Edits to a nanobody against a DUF5329 domain-containing protein

The binder covers a largely polar patch of helix, strand and loop, dotted with acidic side chains, on a DUF5329 domain-containing protein from the Solemya elarraichensis gill symbiont. All structures and outcomes here are computed predictions for this interface, not measurements.

Target sequence: MEQVLKKAVNFSALIIVSSASAGLQPAEQEAIDHLLNFVSQTDCKINRNGSYHDGPEAVAHIQKKYDYFKDKIGSAEEFIDYSATKSAMSGKYYLVQCGQEEPGTTREWLLDELGNYRSRKN

Starting nanobody, 118 residues: QVQLVESGGGLVQAGGSLRLSCVVSGSISDDYIMGWYRQAPGKQRELVAAISSRGSTYYVDSVKGRFTISKDNAKKTVYLQMNSLKPEDTADYFCNLRVVGRGSDRVWGQGTQVTVSS

Modelled complex:
């Protein structure tokens, strides 16, 4: 009787219910918040459709796109792709120029920072 | 050179309000970003809010709807209006200035303490 009950309790095994939520996991939300803070603090120039923008101005635009695409964004990588990669209207990639260096894409810039952020969290 | 002096910190009860001021002395370029940062004991300094010379603003999520950053160009002053203060807002608050495109020209103020009692 007791042995059977102990076996039944053991067979009530860990069902780790990962909520396959349609939304954003807390760790991914923290990564997205980090990226927004990172852009807001940059002294690099952001080029969007040929016009230069400062960090807070660029974040305002990224935030607007994030809000629009929020239902489709389940990771920091998807946040970058939907909100901070290219103009939907023109198809042009956003560029970033730090100091006098040759411009790169904001996509690569943010993926690099995401990697740095995740390494520091370990 | 450019110097930043913060004021307006103090002790306030939870739910209360404070207005921080950051006065800029010296010449600044036309293309700058100013921000408020905070540092609680044992924690890293973190961004709170930023405003560019072009007037664009940014807020971290924990202060959105409660804090407002603004500037007065004639007084060379940046403000942080802090409403609905929480004990979690207790920190030293620092003003920061940086020049767009320069990479390393960052200026910090001395800080002003904000203590929110429950």

Numbering is sequential along each chain rather than by an antibody scheme. At the start, the binder's CDR1 lies by target Asp54 and Pro56, CDR2 spans the helices bearing Asn37 and Glu57, and CDR3 runs along the stretch from Gln41 to Lys45. Each design is made from the best so far, the incumbent, and compared with it.

The first design changes binder Arg98 to Tyr in CDR3, which I read as a large loss for predicted binding. The arginine packs against target Gln41 and Asp43 and hydrogen-bonds to the Gln41 backbone, whereas the variant has no reliable placement. A rigid, neutral ring may be a poor substitute for a flexible cation beside this acidic loop.

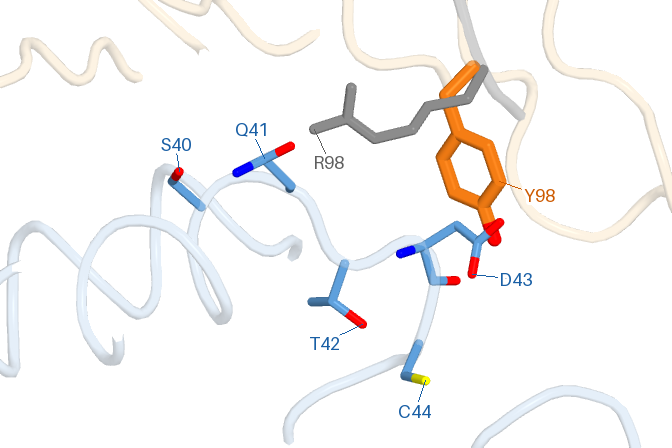
Arg98 to Tyr is overlaid on the earlier pose, with the old side chain gray, the new one orange, and target residues including Gln41 and Asp43 blue. Only one of the repeated predictions is pictured each time, with dashes for its possible hydrogen bonds; only those that persist from model to model count as bonds in the text.

Changing binder Ile33 to Leu in CDR1 and Gly103 to Phe in CDR3 appears to impair modelled binding severely. Ile33 rests on target Pro56, and Gly103 only grazes target Asp43. The new complex is too uncertain to show whether the altered branching or the added ring is responsible.

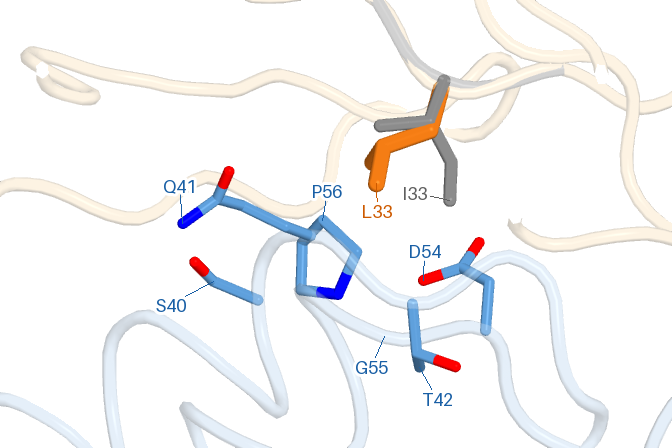
Ile33 to Leu is overlaid on the earlier pose near target Asp54 and Pro56.

With binder Ile33 to Val and, in CDR3, Ser104 to Gly, predicted binding improves, and this design becomes the incumbent. The valine keeps target Pro56 and also meets Asp54, while position 104 still just brushes target Asp43. Binder Arg54 and Arg98 gain hydrogen bonds to the backbones of target Tyr52 and Thr42, respectively, and binder Val100 reaches target Asp54. Smaller side chains may let the loops settle closer, though neither edit can be credited alone.

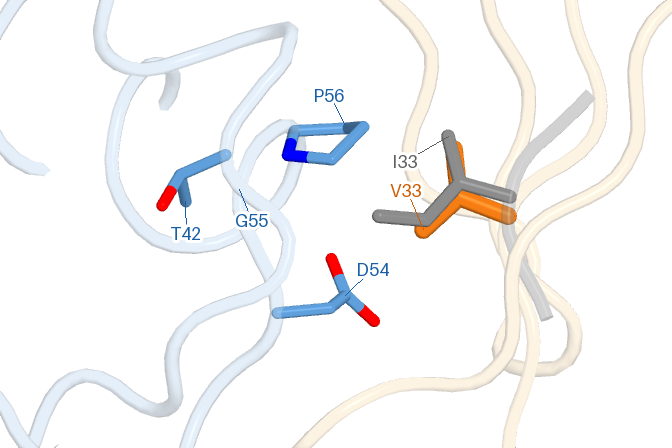
Ile33 to Val is shown with target Thr42, Asp54 and Pro56.

Pairing Arg98 to Tyr with Val100 to Asp in the binder's CDR3 probably impairs binding greatly, according to the prediction. In the incumbent, Arg98 bonds to the target backbone from Ser40 through Thr42 and forms a salt bridge with Asp43, while Val100 lies against target Asp54. No dependable pose emerges, plausibly because the edits remove a cation and add an anion beside acidic residues.

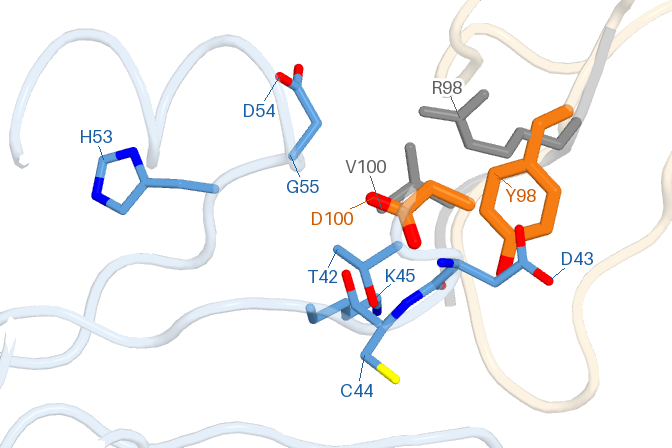
Arg98 to Tyr and Val100 to Asp are overlaid on the earlier pose near target Asp43, Lys45 and Asp54.

Binder Ser52 to Arg with Ser56 to Lys, both in CDR2, amounts to a large predicted loss. Ser52 hydrogen-bonds to target Asp54, and Ser56 fits against target Pro56 and Glu57. The variant cannot be placed with confidence, suggesting that long side chains lack room here despite their complementary charge.

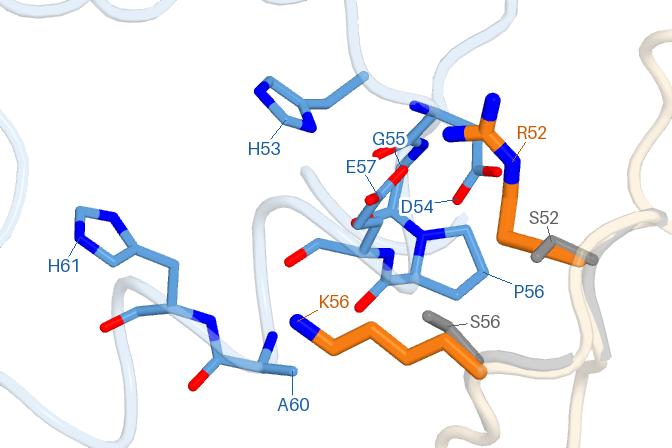
Ser52 to Arg and Ser56 to Lys are overlaid on the earlier pose near target Asp54, Pro56 and Glu57.

The single binder edit Val33 to Thr appears to weaken predicted binding sharply. Valine contacts target Asp54 and Pro56, but with threonine the binder's position becomes uncertain. The two side chains are nearly the same shape, so the likely cost is a hydroxyl where a methyl suited the proline ring.

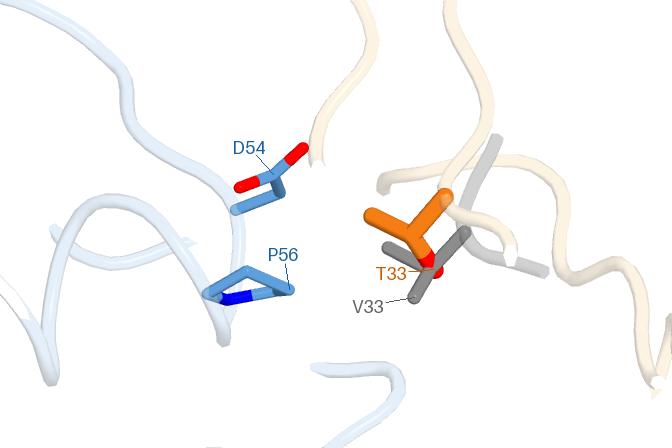
Val33 to Thr is shown with target Asp54 and Pro56.

With binder Val33 to Pro and, in CDR2, Tyr58 to Ala, computed binding worsens greatly. Tyr58 covers target Leu36, Asn37, Ser40 and Val59 and hydrogen-bonds to Asn37. Alanine cannot fill that space, and proline may distort CDR1 beside target Pro56. Either could explain the lack of a convincing pose.

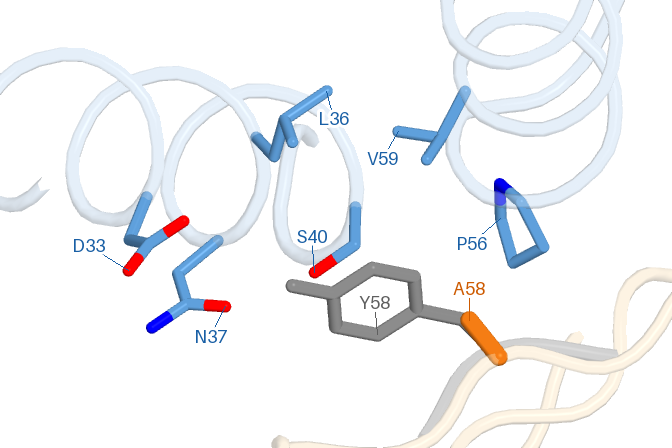
Tyr58 to Ala is overlaid on the earlier pose near target Leu36, Asn37, Ser40 and Val59.

Binder Ser52 to Arg with Thr57 to Ser in CDR2 is expected to impair binding severely. Thr57 hardly reaches target Pro56, whereas Ser52 bonds to target Asp54. Both designs carrying Arg52 lack a trustworthy placement, which hints at crowding there, although neither isolates that edit.

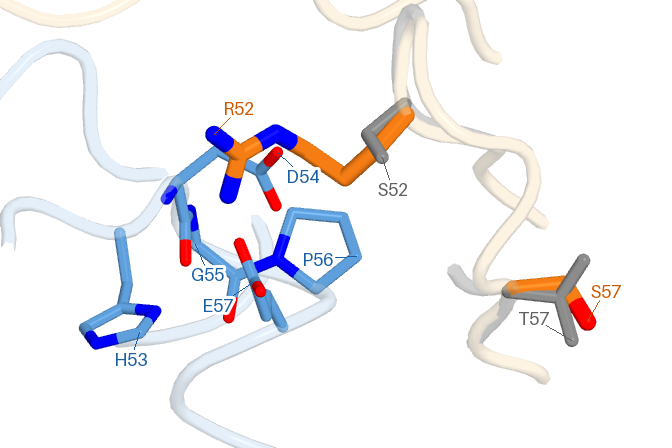
Ser52 to Arg and Thr57 to Ser are overlaid on the earlier pose near target Asp54 and Pro56.

Changing Gly101 to Gln and Arg106 to Phe in the binder's CDR3 is, as I see it, a large loss for modelled binding. Gly101 makes a backbone-to-backbone hydrogen bond with target Asp43, and Arg106 pairs with that residue's charge and bonds to the target Gln41 backbone. Both edits could disturb the hold on this loop, but the resulting structure is too uncertain to tell.

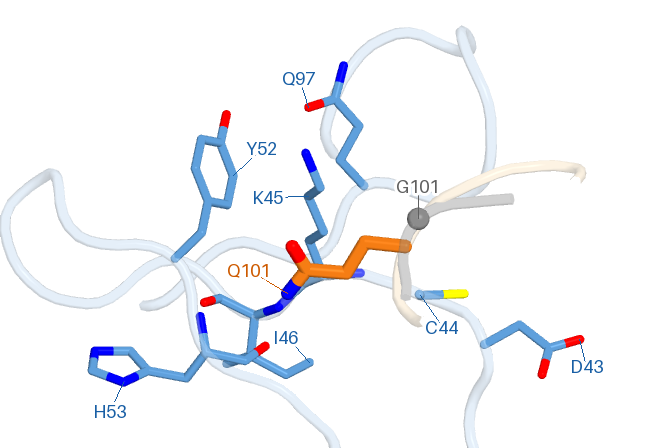
Gly101 to Gln is overlaid on the earlier pose near target Asp43, Cys44 and Lys45.

Changing Gly103 to Arg and Arg106 to Asp in the binder's CDR3 appears to improve predicted binding, and both edits are carried forward. Where glycine only skimmed target Asp43, Arg103 lies against Cys98 and forms a salt bridge with Glu101. Asp106 gives up the bonds to target Gln41 and Asp43 and makes no lasting contact. Binder Asp31 and Arg54 gain contacts with target Tyr52, as does binder Ser52 with target Pro56. Meanwhile, binder Arg98 loses its bonds to target Ser40 and Thr42, and Val100 leaves target Asp54. The wider footprint seems to outweigh these losses.

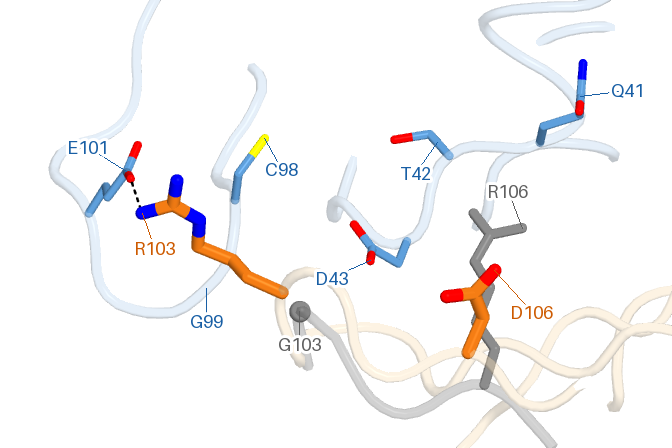
Gly103 to Arg and Arg106 to Asp are shown with target Gln41, Asp43, Cys98 and Glu101.

With binder Arg98 to Ser and Val99 to Ser in CDR3, predicted binding worsens drastically. Arg98 still holds target Gln41 in the incumbent, while Val99 has only a glancing contact with target Asp43. The variant finds no clear pose, perhaps because serine is too short to reach Gln41.

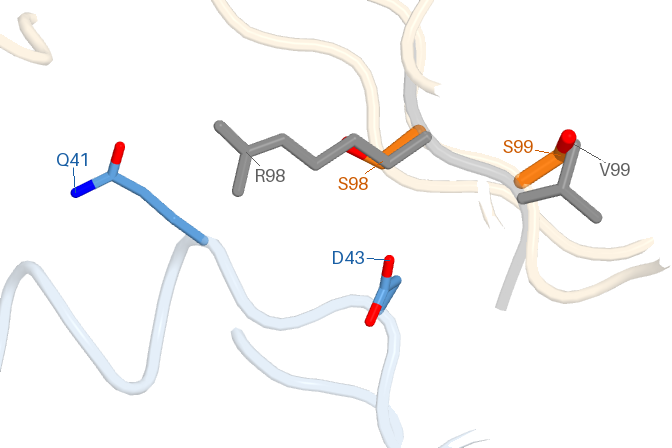
Arg98 to Ser and Val99 to Ser are overlaid on the earlier pose near target Gln41 and Asp43.

Binder Val33 to Phe with Arg103 to Ile probably impairs binding greatly, as modelled. Phenylalanine may be too large for the valine's place on target Pro56, and isoleucine cannot keep the salt bridge to target Glu101. The complex is poorly defined, and the two effects cannot be separated.

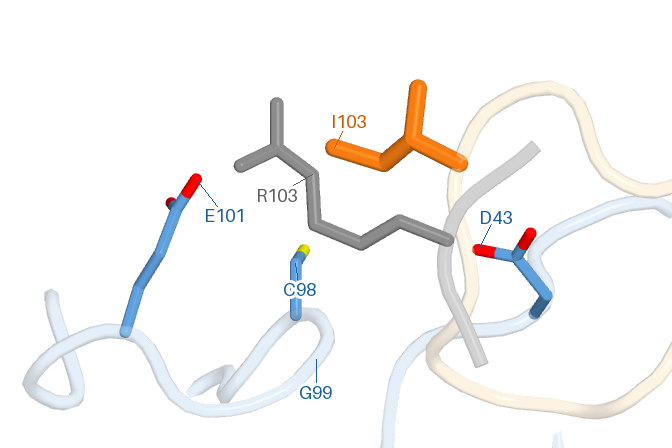
Arg103 to Ile is overlaid on the earlier pose near target Cys98 and Glu101.

Binder Tyr58 to Glu, in my reading, is a large loss for computed binding. The tyrosine lies across target Leu36, Asn37, Ser40 and Val59, and its replacement leaves no reliable pose. A carboxylate presumably suits this partly nonpolar surface poorly, especially with target Asp33 nearby.

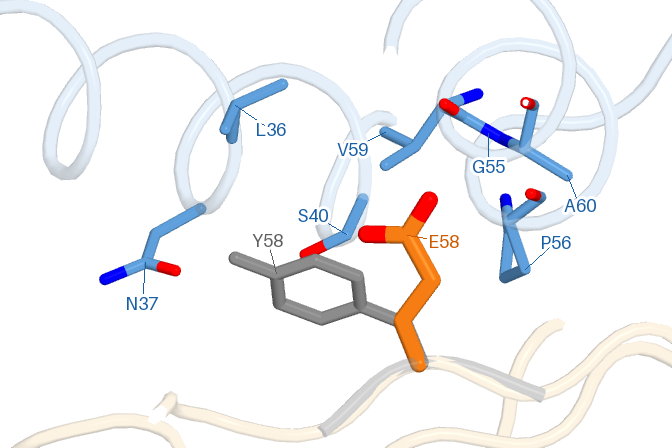
Tyr58 to Glu is overlaid on the earlier pose near target Leu36, Asn37, Ser40 and Val59.

Binder Asp31 to Val in CDR1 appears to impair predicted binding severely. Although Asp31 starts out near the like charge of target Asp54, in the incumbent it hydrogen-bonds to target Tyr52. A valine side chain cannot make that bond, which may be why the binder's placement becomes doubtful.

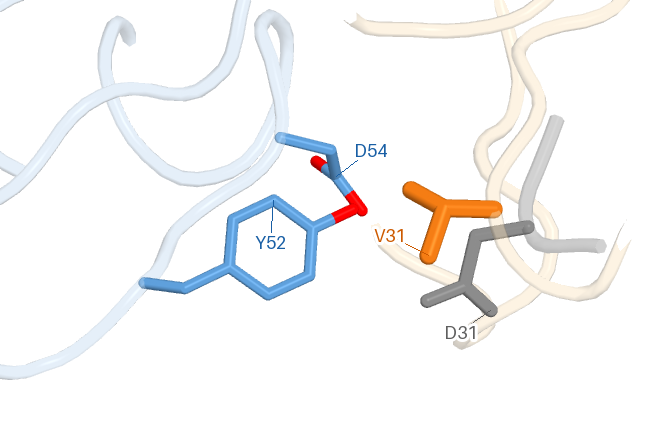
Asp31 to Val is overlaid on the earlier pose near target Tyr52 and Asp54.

With binder Arg103 to Ser, modelled binding worsens. Serine hydrogen-bonds to the backbone of target Gly99 but gives up the contact with Cys98 and the salt bridge to Glu101. This single edit shows that the arginine itself contributes, probably through its reach and charge.

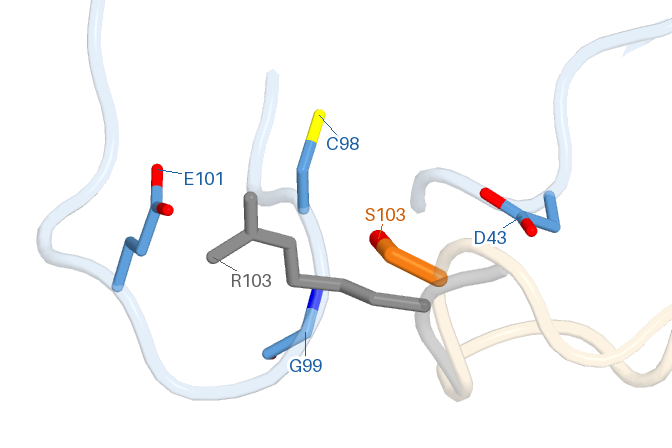
Arg103 to Ser is shown with target Cys98, Gly99 and Glu101.

Binder Tyr58 to His probably improves binding, by the prediction, and gives the new incumbent. Histidine keeps the hydrogen bond to target Asn37 and the packing against Ser40 and Val59, but no longer reaches Leu36. A smaller polar ring may fit more easily, though no new contact explains the gain.

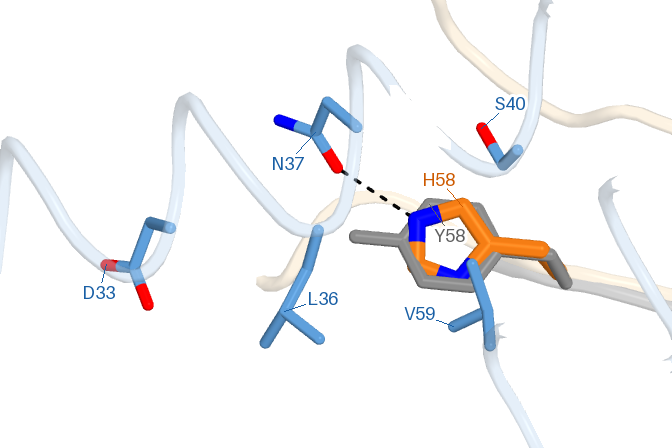
Tyr58 to His is shown with target Leu36, Asn37, Ser40 and Val59.

Binder Thr57 to Gly with Arg98 to Lys is essentially a non-event for predicted binding, so the incumbent stays. Position 57 loses its faint contact with target Pro56, and lysine lies against target Gln41 and Asp43 instead of bonding to the Gln41 backbone. Binder Ser52 trades target Asp54 for Glu57, binder Val33 and Ser53 pick up Asp54, and binder Asp31 loses its bond to target Tyr52. These exchanges seem to cancel, suggesting that another long cation can serve at position 98.

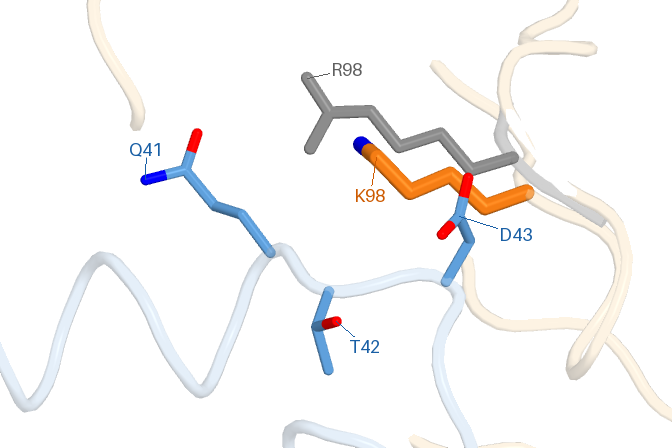
Arg98 to Lys is shown with target Gln41, Thr42 and Asp43.

Binder Gly101 to Phe appears to impair computed binding greatly. The backbone bond to target Asp43 survives, and the ring adds contacts with target Lys45, Gln97, Gly99 and Gln100. Binder Arg103 gains a salt bridge to Asp43, while binder Val100 loses target Lys45. The contacts do not account for so large a drop; the loop may need glycine's flexibility or small size.

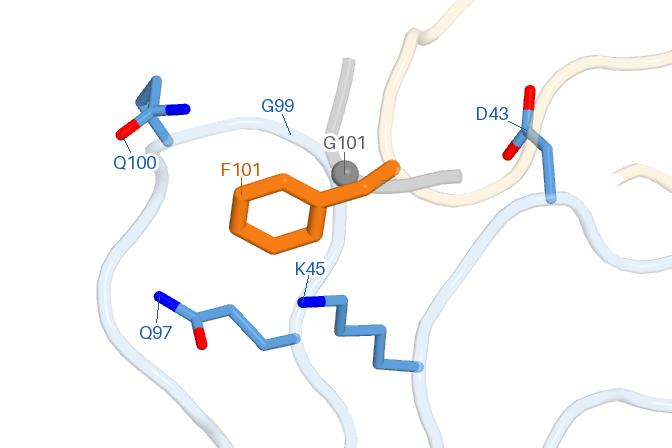
Gly101 to Phe is shown with target Asp43, Lys45, Gln97, Gly99 and Gln100.

With binder Arg102 to Trp in CDR3, predicted binding worsens sharply. The arginine only brushes target Asp43, so direct contacts do not explain why the variant has no settled pose. Lost positive charge and added bulk are both possible causes.

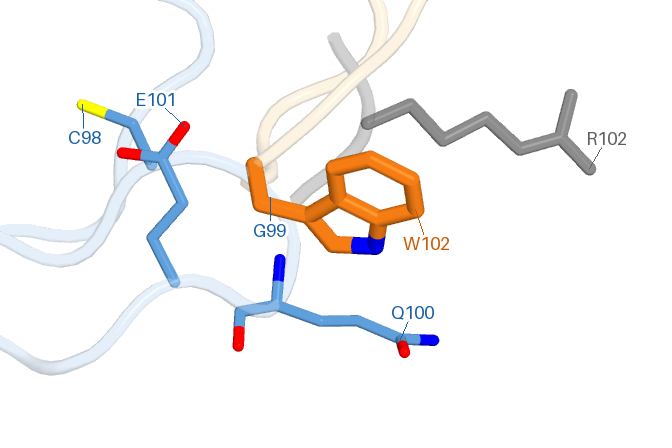
Arg102 to Trp is overlaid on the earlier pose near target Cys98, Gly99, Gln100 and Glu101.

The best design overall carries Ile33 to Val, Tyr58 to His, Gly103 to Arg, Ser104 to Gly and Arg106 to Asp. It is predicted to bind far better than the starting nanobody, with a confidently modelled interface.

Final sequence: QVQLVESGGGLVQAGGSLRLSCVVSGSISDDYVMGWYRQAPGKQRELVAAISSRGSTHYVDSVKGRFTISKDNAKKTVYLQMNSLKPEDTADYFCNLRVVGRRGDDVWGQGTQVTVSS

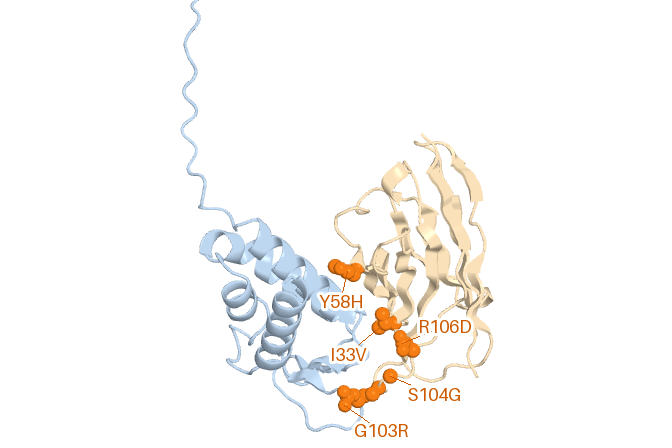
The final complex has the target in pale blue and the binder in pale orange, with side chains that differ from the start as orange spheres.

Against this target, the predictions favor long positive side chains in the binder's CDR3: arginine or perhaps lysine at 98 beside target Gln41, arginine at 103 to reach target Glu101, and arginine retained at 102. Among them, binder Val100 rests on target Lys45 and Tyr52, and glycine is preferred at 101, where the backbone pairs with target Asp43. In CDR1 they favor aspartate at 31 facing target Tyr52 and a small, nonpolar, branched residue at 33 on target Pro56. In CDR2 they favor keeping the serines at 52 and 56, with a hydrogen-bonding ring at 58, preferably histidine, against target Asn37, Ser40 and Val59. Binder Arg54 pairs with target Glu57, and framework Tyr37 and Leu47 hold target Gln41, though no edit tests these three.

The predictions disfavor valine at binder position 31, threonine at 33, an acid at 58, and large aromatic residues at 98, 101 or 102. Paired edits also argue against long cations at 52 and 56, so positive charge seems to help on this acidic surface only where there is room for it.